# Substitutions in a nanobody against a MazG-like protein

The target is a MazG-like nucleotide pyrophosphohydrolase family protein from Hyphomicrobiales: MSLRLPQRFAKICDLDPVEQALEYEVLAEKASTLGRLQGKLERALVRLAEFEQAGGGAAERRERLVEEAGEALWYVAIQRDLCGLRVDAVFYRTFQVPRAVINRMGPARRGAP

The starting nanobody, numbered sequentially rather than by an antibody scheme: EVQLVESGGGVVQPGGSLRLSCAASGFTGSLSFMYWYRQAAGIERELIARILNSGSTYYVDSVKGRFTISRDNSENTMYLQMNSLRAEDTGLYYCAKIILDDDDKYKWIWGQGTLVTVSS

The two are predicted to dock like this:
Amino acid sequence: MSLRLPQRFAKICDLDPVEQALEYEVLAEKASTLGRLQGKLERALVRLAEFEQAGGGAAERRERLVEEAGEALWYVAIQRDLCGLRVDAVFYRTFQVPRAVINRMGPARRGAP
Amino acid sequence: EVQLVESGGGVVQPGGSLRLSCAASGFTGSLSFMYWYRQAAGIERELIARILNSGSTYYVDSVKGRFTISRDNSENTMYLQMNSLRAEDTGLYYCAKIILDDDDKYKWIWGQGTLVTVSS
Repeated sequence: MSLRLPQRFAKICDLDPVEQALEYEVLAEKASTLGRLQGKLERALVRLAEFEQAGGGAAERRERLVEEAGEALWYVAIQRDLCGLRVDAVFYRTFQVPRAVINRMGPARRGAP
Repeated sequence: EVQLVESGGGVVQPGGSLRLSCAASGFTGSLSFMYWYRQAAGIERELIARILNSGSTYYVDSVKGRFTISRDNSENTMYLQMNSLRAEDTGLYYCAKIILDDDDKYKWIWGQGTLVTVSS
């Protein structure tokens, strides 16, 4: 009978064939989910960048765009942690995340459309 | 200095194809957050396609299925493959990129544009 309790950092090759197949499937799903969430973050940041290029506008609209990007960043941070990755200065530079968005990381307010 | 230079524009018949290139220079880092805009005479620039760090793409409805954005990071070049061209695709095509400046504000870098003329 193969390993019954997966160990943190246990090598996949130490698992029985059924557990090994499941671990590879889990890794693939984590990577696919991370890509989707990072895409959502990037699209939210693009909306903010376009708003600022147009000269801004209502402060309330900017606040919503920052809040939406902050929520998207929050999901990315959770998923990166699940994948064993860091959300650090290198990440923020790569994704061009403004400090205003970092400061708003967390759930968006439940608001009317 | 950061610069974008478009090329590949020209005159083509309706139904024809062109491939535009956007060569980036003065950048350190990846070809991410890249955009194609176009401008017809007397009209404001319109976004037609973008590609993000993740490889995620967007296309405006009028070009979906006809235009394909891509990049070659080894050549620091972004491309726009334009197929099934129509008269309304005529215009000046610009590539653009955003960067985040030291003041926590997005800065847009624009090329000079390359002209595409679709005429019979």

All structures and binding outcomes here are predictions, untested by experiment.

1. What happens when the starting nanobody, the first template, takes L to H at position 52 and Y to V at position 106? L52 touches target E42, while Y106 lies against target L48, A49 and P98 and hydrogen-bonds to the Q96 backbone. Predicted affinity is lower, and the template stays. The variant cannot be placed reliably, but valine is probably too short to replace tyrosine, and histidine may add its own cost.

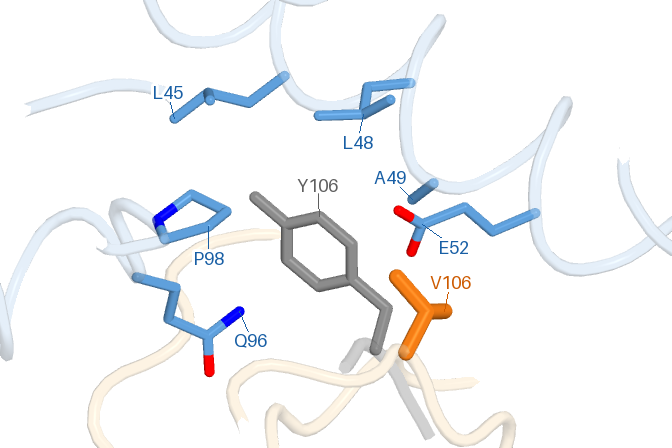
Y (gray) to V (orange) at position 106, overlaid on the template's pose, with target residues including L48, A49, Q96 and P98 in blue. In every panel, a dashed line is a polar contact in that particular model; the text counts only contacts that most of the models share.

2. Binder F33 touches target E42, F95 and Q96, and binder N53 has a backbone hydrogen bond with E42. How do F to P at position 33 and N to K at position 53 fare? The variant is more likely to bind, by the model, and becomes the template. P33 meets target V46, and K53 keeps the bond while reaching target F95. Binder Y35 and R50 now engage target E50, the latter through a salt bridge, suggesting that the pair reseats the binder.

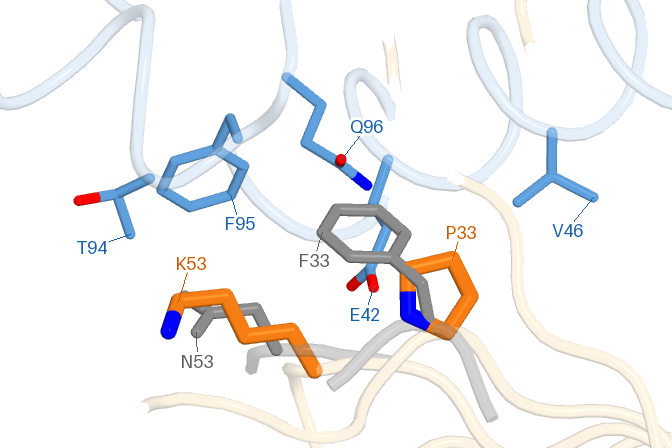
F to P at position 33 and N to K at position 53, with target E42, V46 and F95.

3. What follows from S to A at position 30, S to N at position 32, K to N at position 53 and W to F at position 108? Neither serine has a steady partner, K53 contacts target E42 and F95, and W108 covers target A49, E50 and Q53. Predicted affinity is higher, and all four substitutions carry forward. A30 rests on target T94 and F95, bonding backbone to backbone with T94. N32 grazes target E42, N53 keeps its backbone bond there, and F108 retains only target Q53. Binder L31 settles against target E42, L45 and F95, so a closer CDR1 fit may explain the gain.

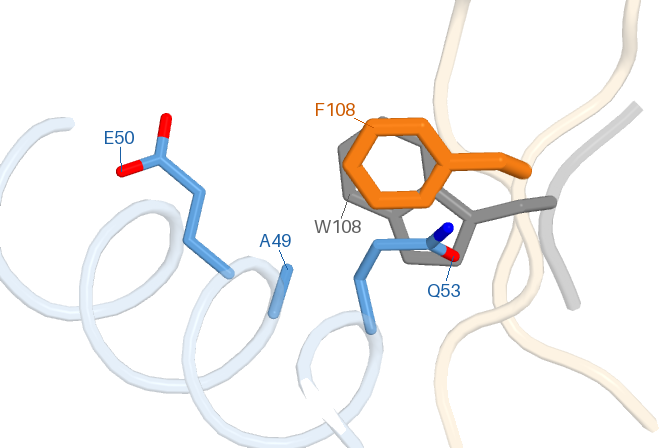
W to F at position 108, with target A49, E50 and Q53.

4. How does the template respond to L to T at position 31, N to F at position 32, I to Y at position 99 and L to V at position 100? L31 touches target E42, L45, F95 and Q96, and L100 touches target Q96 and P98. N32 and I99 only brush target E42 and Q96, respectively. By the model, the variant is far less likely to bind. No dependable pose emerges, perhaps because shortening both leucines removes nonpolar packing, though the added rings could also interfere.

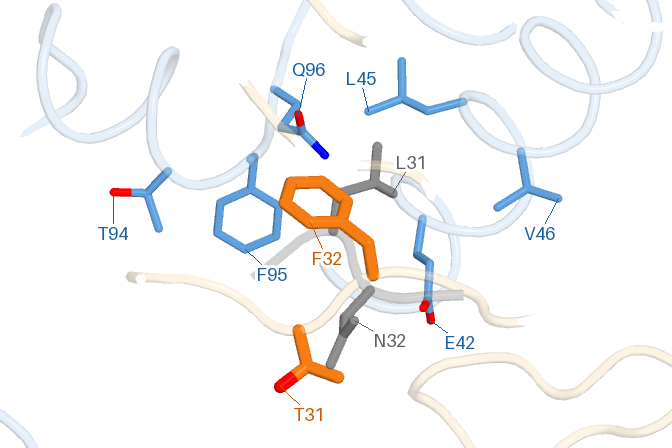
L to T at position 31 and N to F at position 32, overlaid on the template's pose near target E42, L45 and F95.

5. Binder Y35 hydrogen-bonds to target E50, and binder Y106 to the target Q96 backbone. What comes of Y to R at position 35 with Y to F at position 106? Predicted affinity is much lower. R35 forms a salt bridge with E50, and F106 keeps the ring's packing but has no hydroxyl for Q96. Binder A30 and L31 also lose contacts. The missing bond, a displaced CDR1 or both could be responsible.

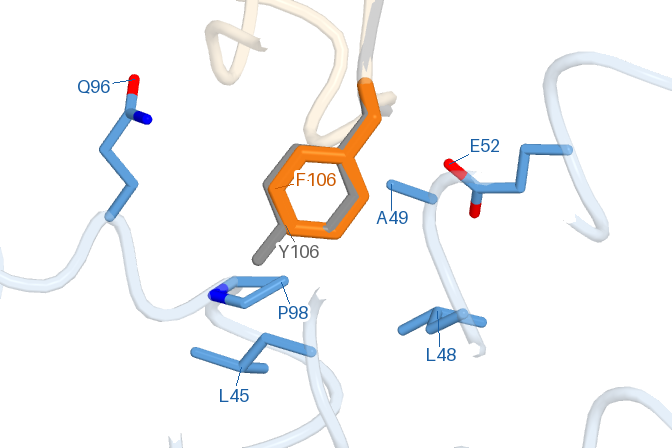
Y to F at position 106, with target L48, A49, Q96 and P98.

6. What do D to S at position 102 and K to S at position 105 do, given that D102 skims target R99 and K105 sits near the similarly charged target R62? They leave the nanobody far less likely to bind, by the model, with no trustworthy pose. The old contacts do not explain this.

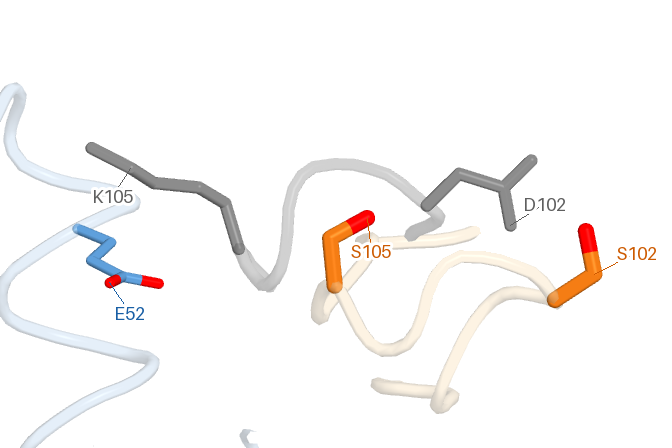
K to S at position 105 and D to S at position 102, overlaid on the template's pose with target E52.

7. Binder N32 hardly reaches target E42, so what does N to W at position 32 bring? It lowers predicted affinity. W32 lies against target L45, F95 and Q96, but binder A30 loses F95 and binder L31 loses E42 and L45. The large ring seems to displace its neighbours from a surface they already cover.

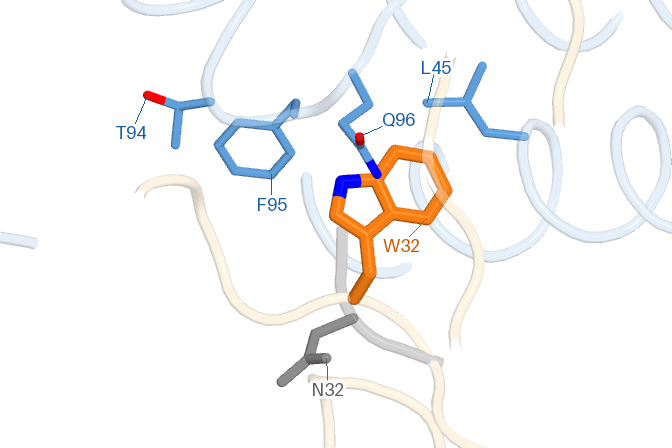
N to W at position 32, with target L45, F95 and Q96.

8. What about K to S at position 105 alone, which removes the positive charge near target R62? Predicted affinity falls sharply, and the pose is uncertain. This substitution could therefore account for step 6 by itself. Charge repulsion would suggest the opposite result, so the lysine may instead support the shape or placement of CDR3.

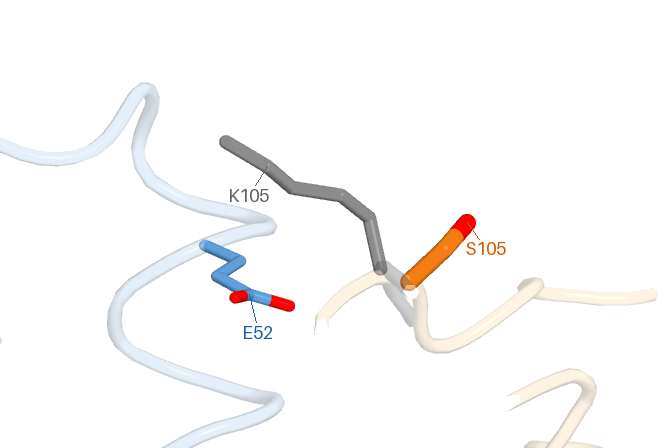
K to S at position 105, overlaid on the template's pose with target E52.

9. Binder S54 has a backbone hydrogen bond with target E42. How does S to D at position 54 compare? By the model, this design is more likely to bind, and it becomes the template. D54 forms a salt bridge with target R43, which apparently outweighs its closeness to the negative E42.

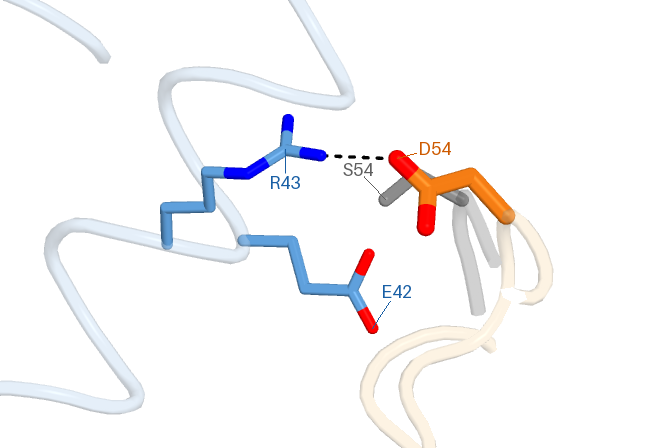
S to D at position 54, with target E42 and R43.

10. What results from L to D at position 100 and Y to V at position 106, where both old residues touch target P98 and hydrogen-bond with target Q96? Predicted affinity is far lower, and the model finds no convincing placement. A charge at a nonpolar contact and the loss of a broad ring could each undermine CDR3.

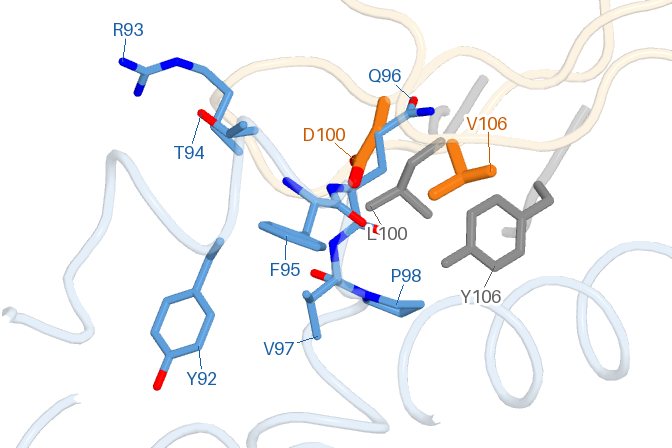
L to D at position 100 and Y to V at position 106, overlaid on the template's pose near target Q96, V97 and P98.

11. Binder Y35 both leans on target E50 and hydrogen-bonds to it. What is the effect of Y to N at position 35? The nanobody is less likely to bind, by the model. N35 has no lasting target contact, probably because it is too short to reach E50. New contacts from binder N53, I98 and F108 do not compensate.

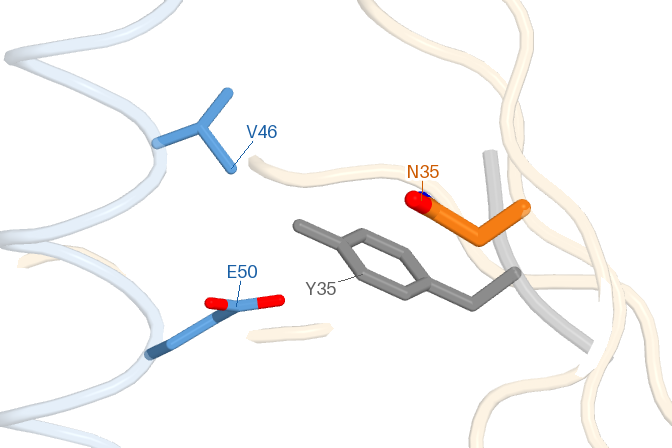
Y to N at position 35, with target V46 and E50.

12. How do A to S at position 30 and L to G at position 52 perform, when A30 touches target T94 and F95 and L52 touches target R43 and V46? Predicted affinity drops steeply. S30 adds hydrogen bonds to target E42 and T94, but G52 makes no steady contact, and binder I98 loses its backbone bond with target Q96. Lost leucine packing is a plausible cause, though neither substitution is tested alone.

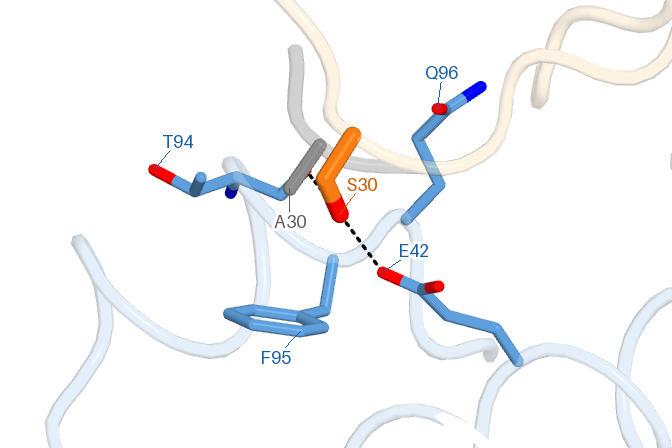
A to S at position 30, with target E42, T94 and F95.

13. What happens with L to F at position 31, S to R at position 56, D to Y at position 104 and F to Y at position 108? L31 covers the patch around target L45 and F95, S56 brushes target R43, D104 bonds to the backbone of target R99 and A100, and F108 touches target Q53. The model rates binding as less likely. F31 adds target V46, but R56 brings positive charge beside R43, Y104 bonds only to R99, and Y108 scarcely meets Q53. Repulsion and the lost backbone bonds may both contribute.

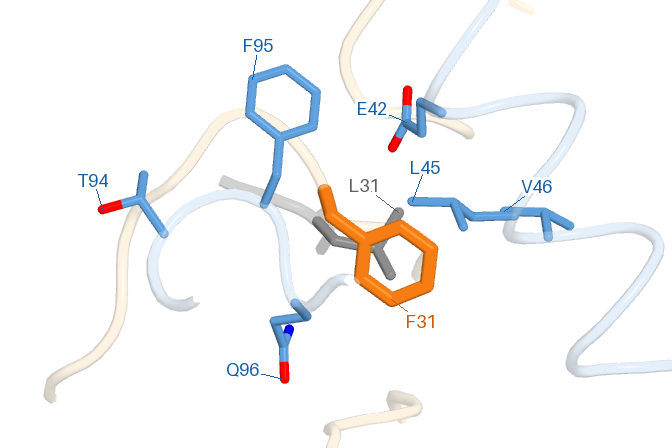
L to F at position 31, with target L45, V46 and F95.

14. With binder Y35 against target E50 and binder F108 against target Q53, where do Y to N at position 35 and F to Y at position 108 lead? Predicted affinity is lower than the template's. Y108 keeps Q53, while N35 loses E50, and binder A30 and L31 give up some contacts. Step 11 suggests that position 35 is enough to explain the decline.

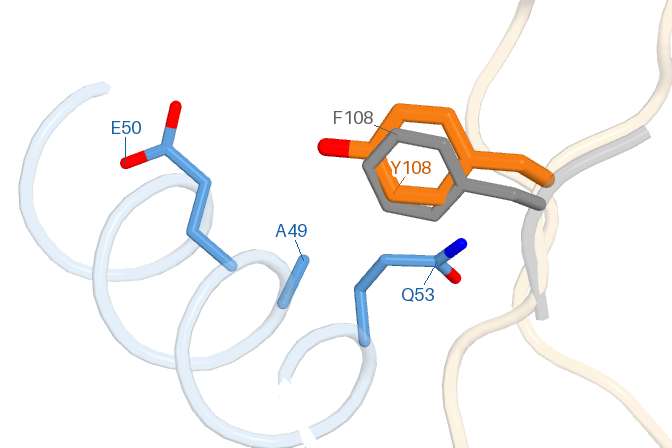
F to Y at position 108, with target A49, E50 and Q53.

15. Binder P33 rests on target V46, and binder N53 has its backbone bond with target E42. What do P to I at position 33 and N to K at position 53 change? Binding becomes far less likely, by the model. I33 still touches V46, while K53 only grazes E42. These small shifts explain little. Since K53 accompanies a gain in step 2, losing proline's restraint on the loop may matter more.

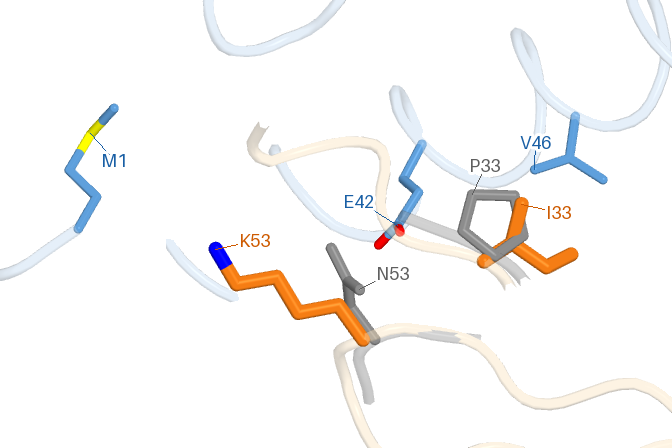
P to I at position 33 and N to K at position 53, with target E42 and V46.

16. What comes of L to Y at position 31, Y to M at position 35, D to Y at position 54 and D to E at position 104? In order, the old residues engage the target's L45 and F95 patch, E50, R43, and P98 through A100. Predicted affinity is lower. Y31 touches only target T94, M35 loses E50, Y54 trades the salt bridge for target Q38, E42 and F95, and E104 keeps only a bond to the target R99 backbone. The cost is probably shared.

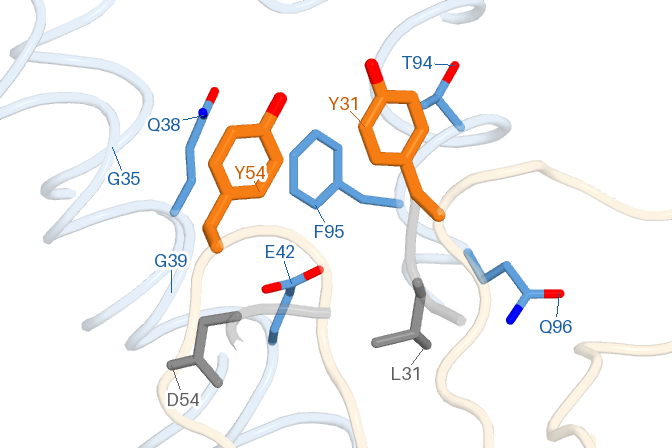
L to Y at position 31 and D to Y at position 54, with target Q38, E42, T94 and F95.

17. How do L to V at position 52 and L to I at position 100 fare, where L52 touches target R43 and V46 and L100 touches target Q96 and P98? The variant is less likely to bind, by the model. I100 keeps the old contacts and adds target V97, whereas V52 touches only target E42. Valine's shorter reach is the likelier cause, although the two effects are not separated.

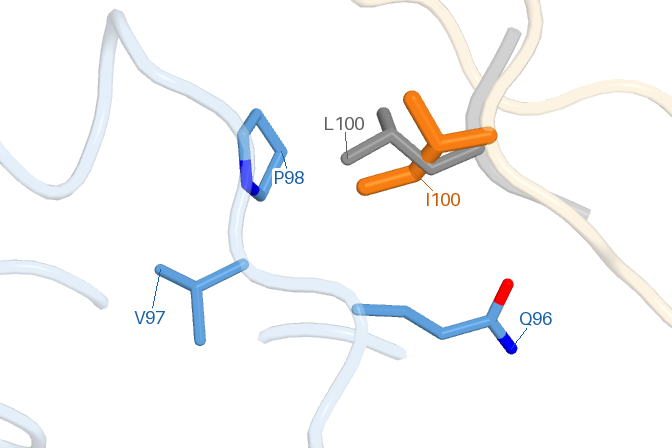
L to I at position 100, with target Q96, V97 and P98.

The best design is the template from step 9, with far higher predicted affinity than the start. It carries S to A at position 30, S to N at position 32, F to P at position 33, S to D at position 54 and W to F at position 108.

Its sequence: EVQLVESGGGVVQPGGSLRLSCAASGFTGALNPMYWYRQAAGIERELIARILNDGSTYYVDSVKGRFTISRDNSENTMYLQMNSLRAEDTGLYYCAKIILDDDDKYKFIWGQGTLVTVSS

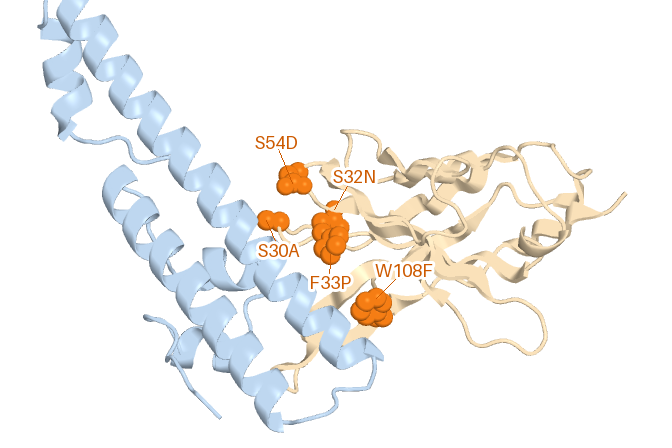
The final complex, with the target pale blue, the binder pale orange and side chains that differ from the start as orange spheres.

The predictions favor a binder that covers the target's helical face from E42 to Q53 and its stretch from T94 to A100, though many individual preferences are inferred from grouped substitutions. In CDR1, they favor a small A30 and an aliphatic L31 against target F95, a rigid P33 on target V46, and Y35 long enough to hydrogen-bond with target E50. In CDR2, binder R50 and D54 complement the charges of target E50 and R43, while binder L52 supplies nonpolar packing.

In CDR3, they favor aliphatic I98 and L100 with backbone bonds to target Q96, a short acidic D104 at the target R99 and A100 backbone, both ring and hydroxyl on Y106, and aromatic F108 at target Q53. They also favor keeping binder K105, which rests on target E52 in the final model. They disfavor a bulky residue at binder position 32, serine at 105, and shortened side chains at 35 and probably at 31, 52, 100 and 106.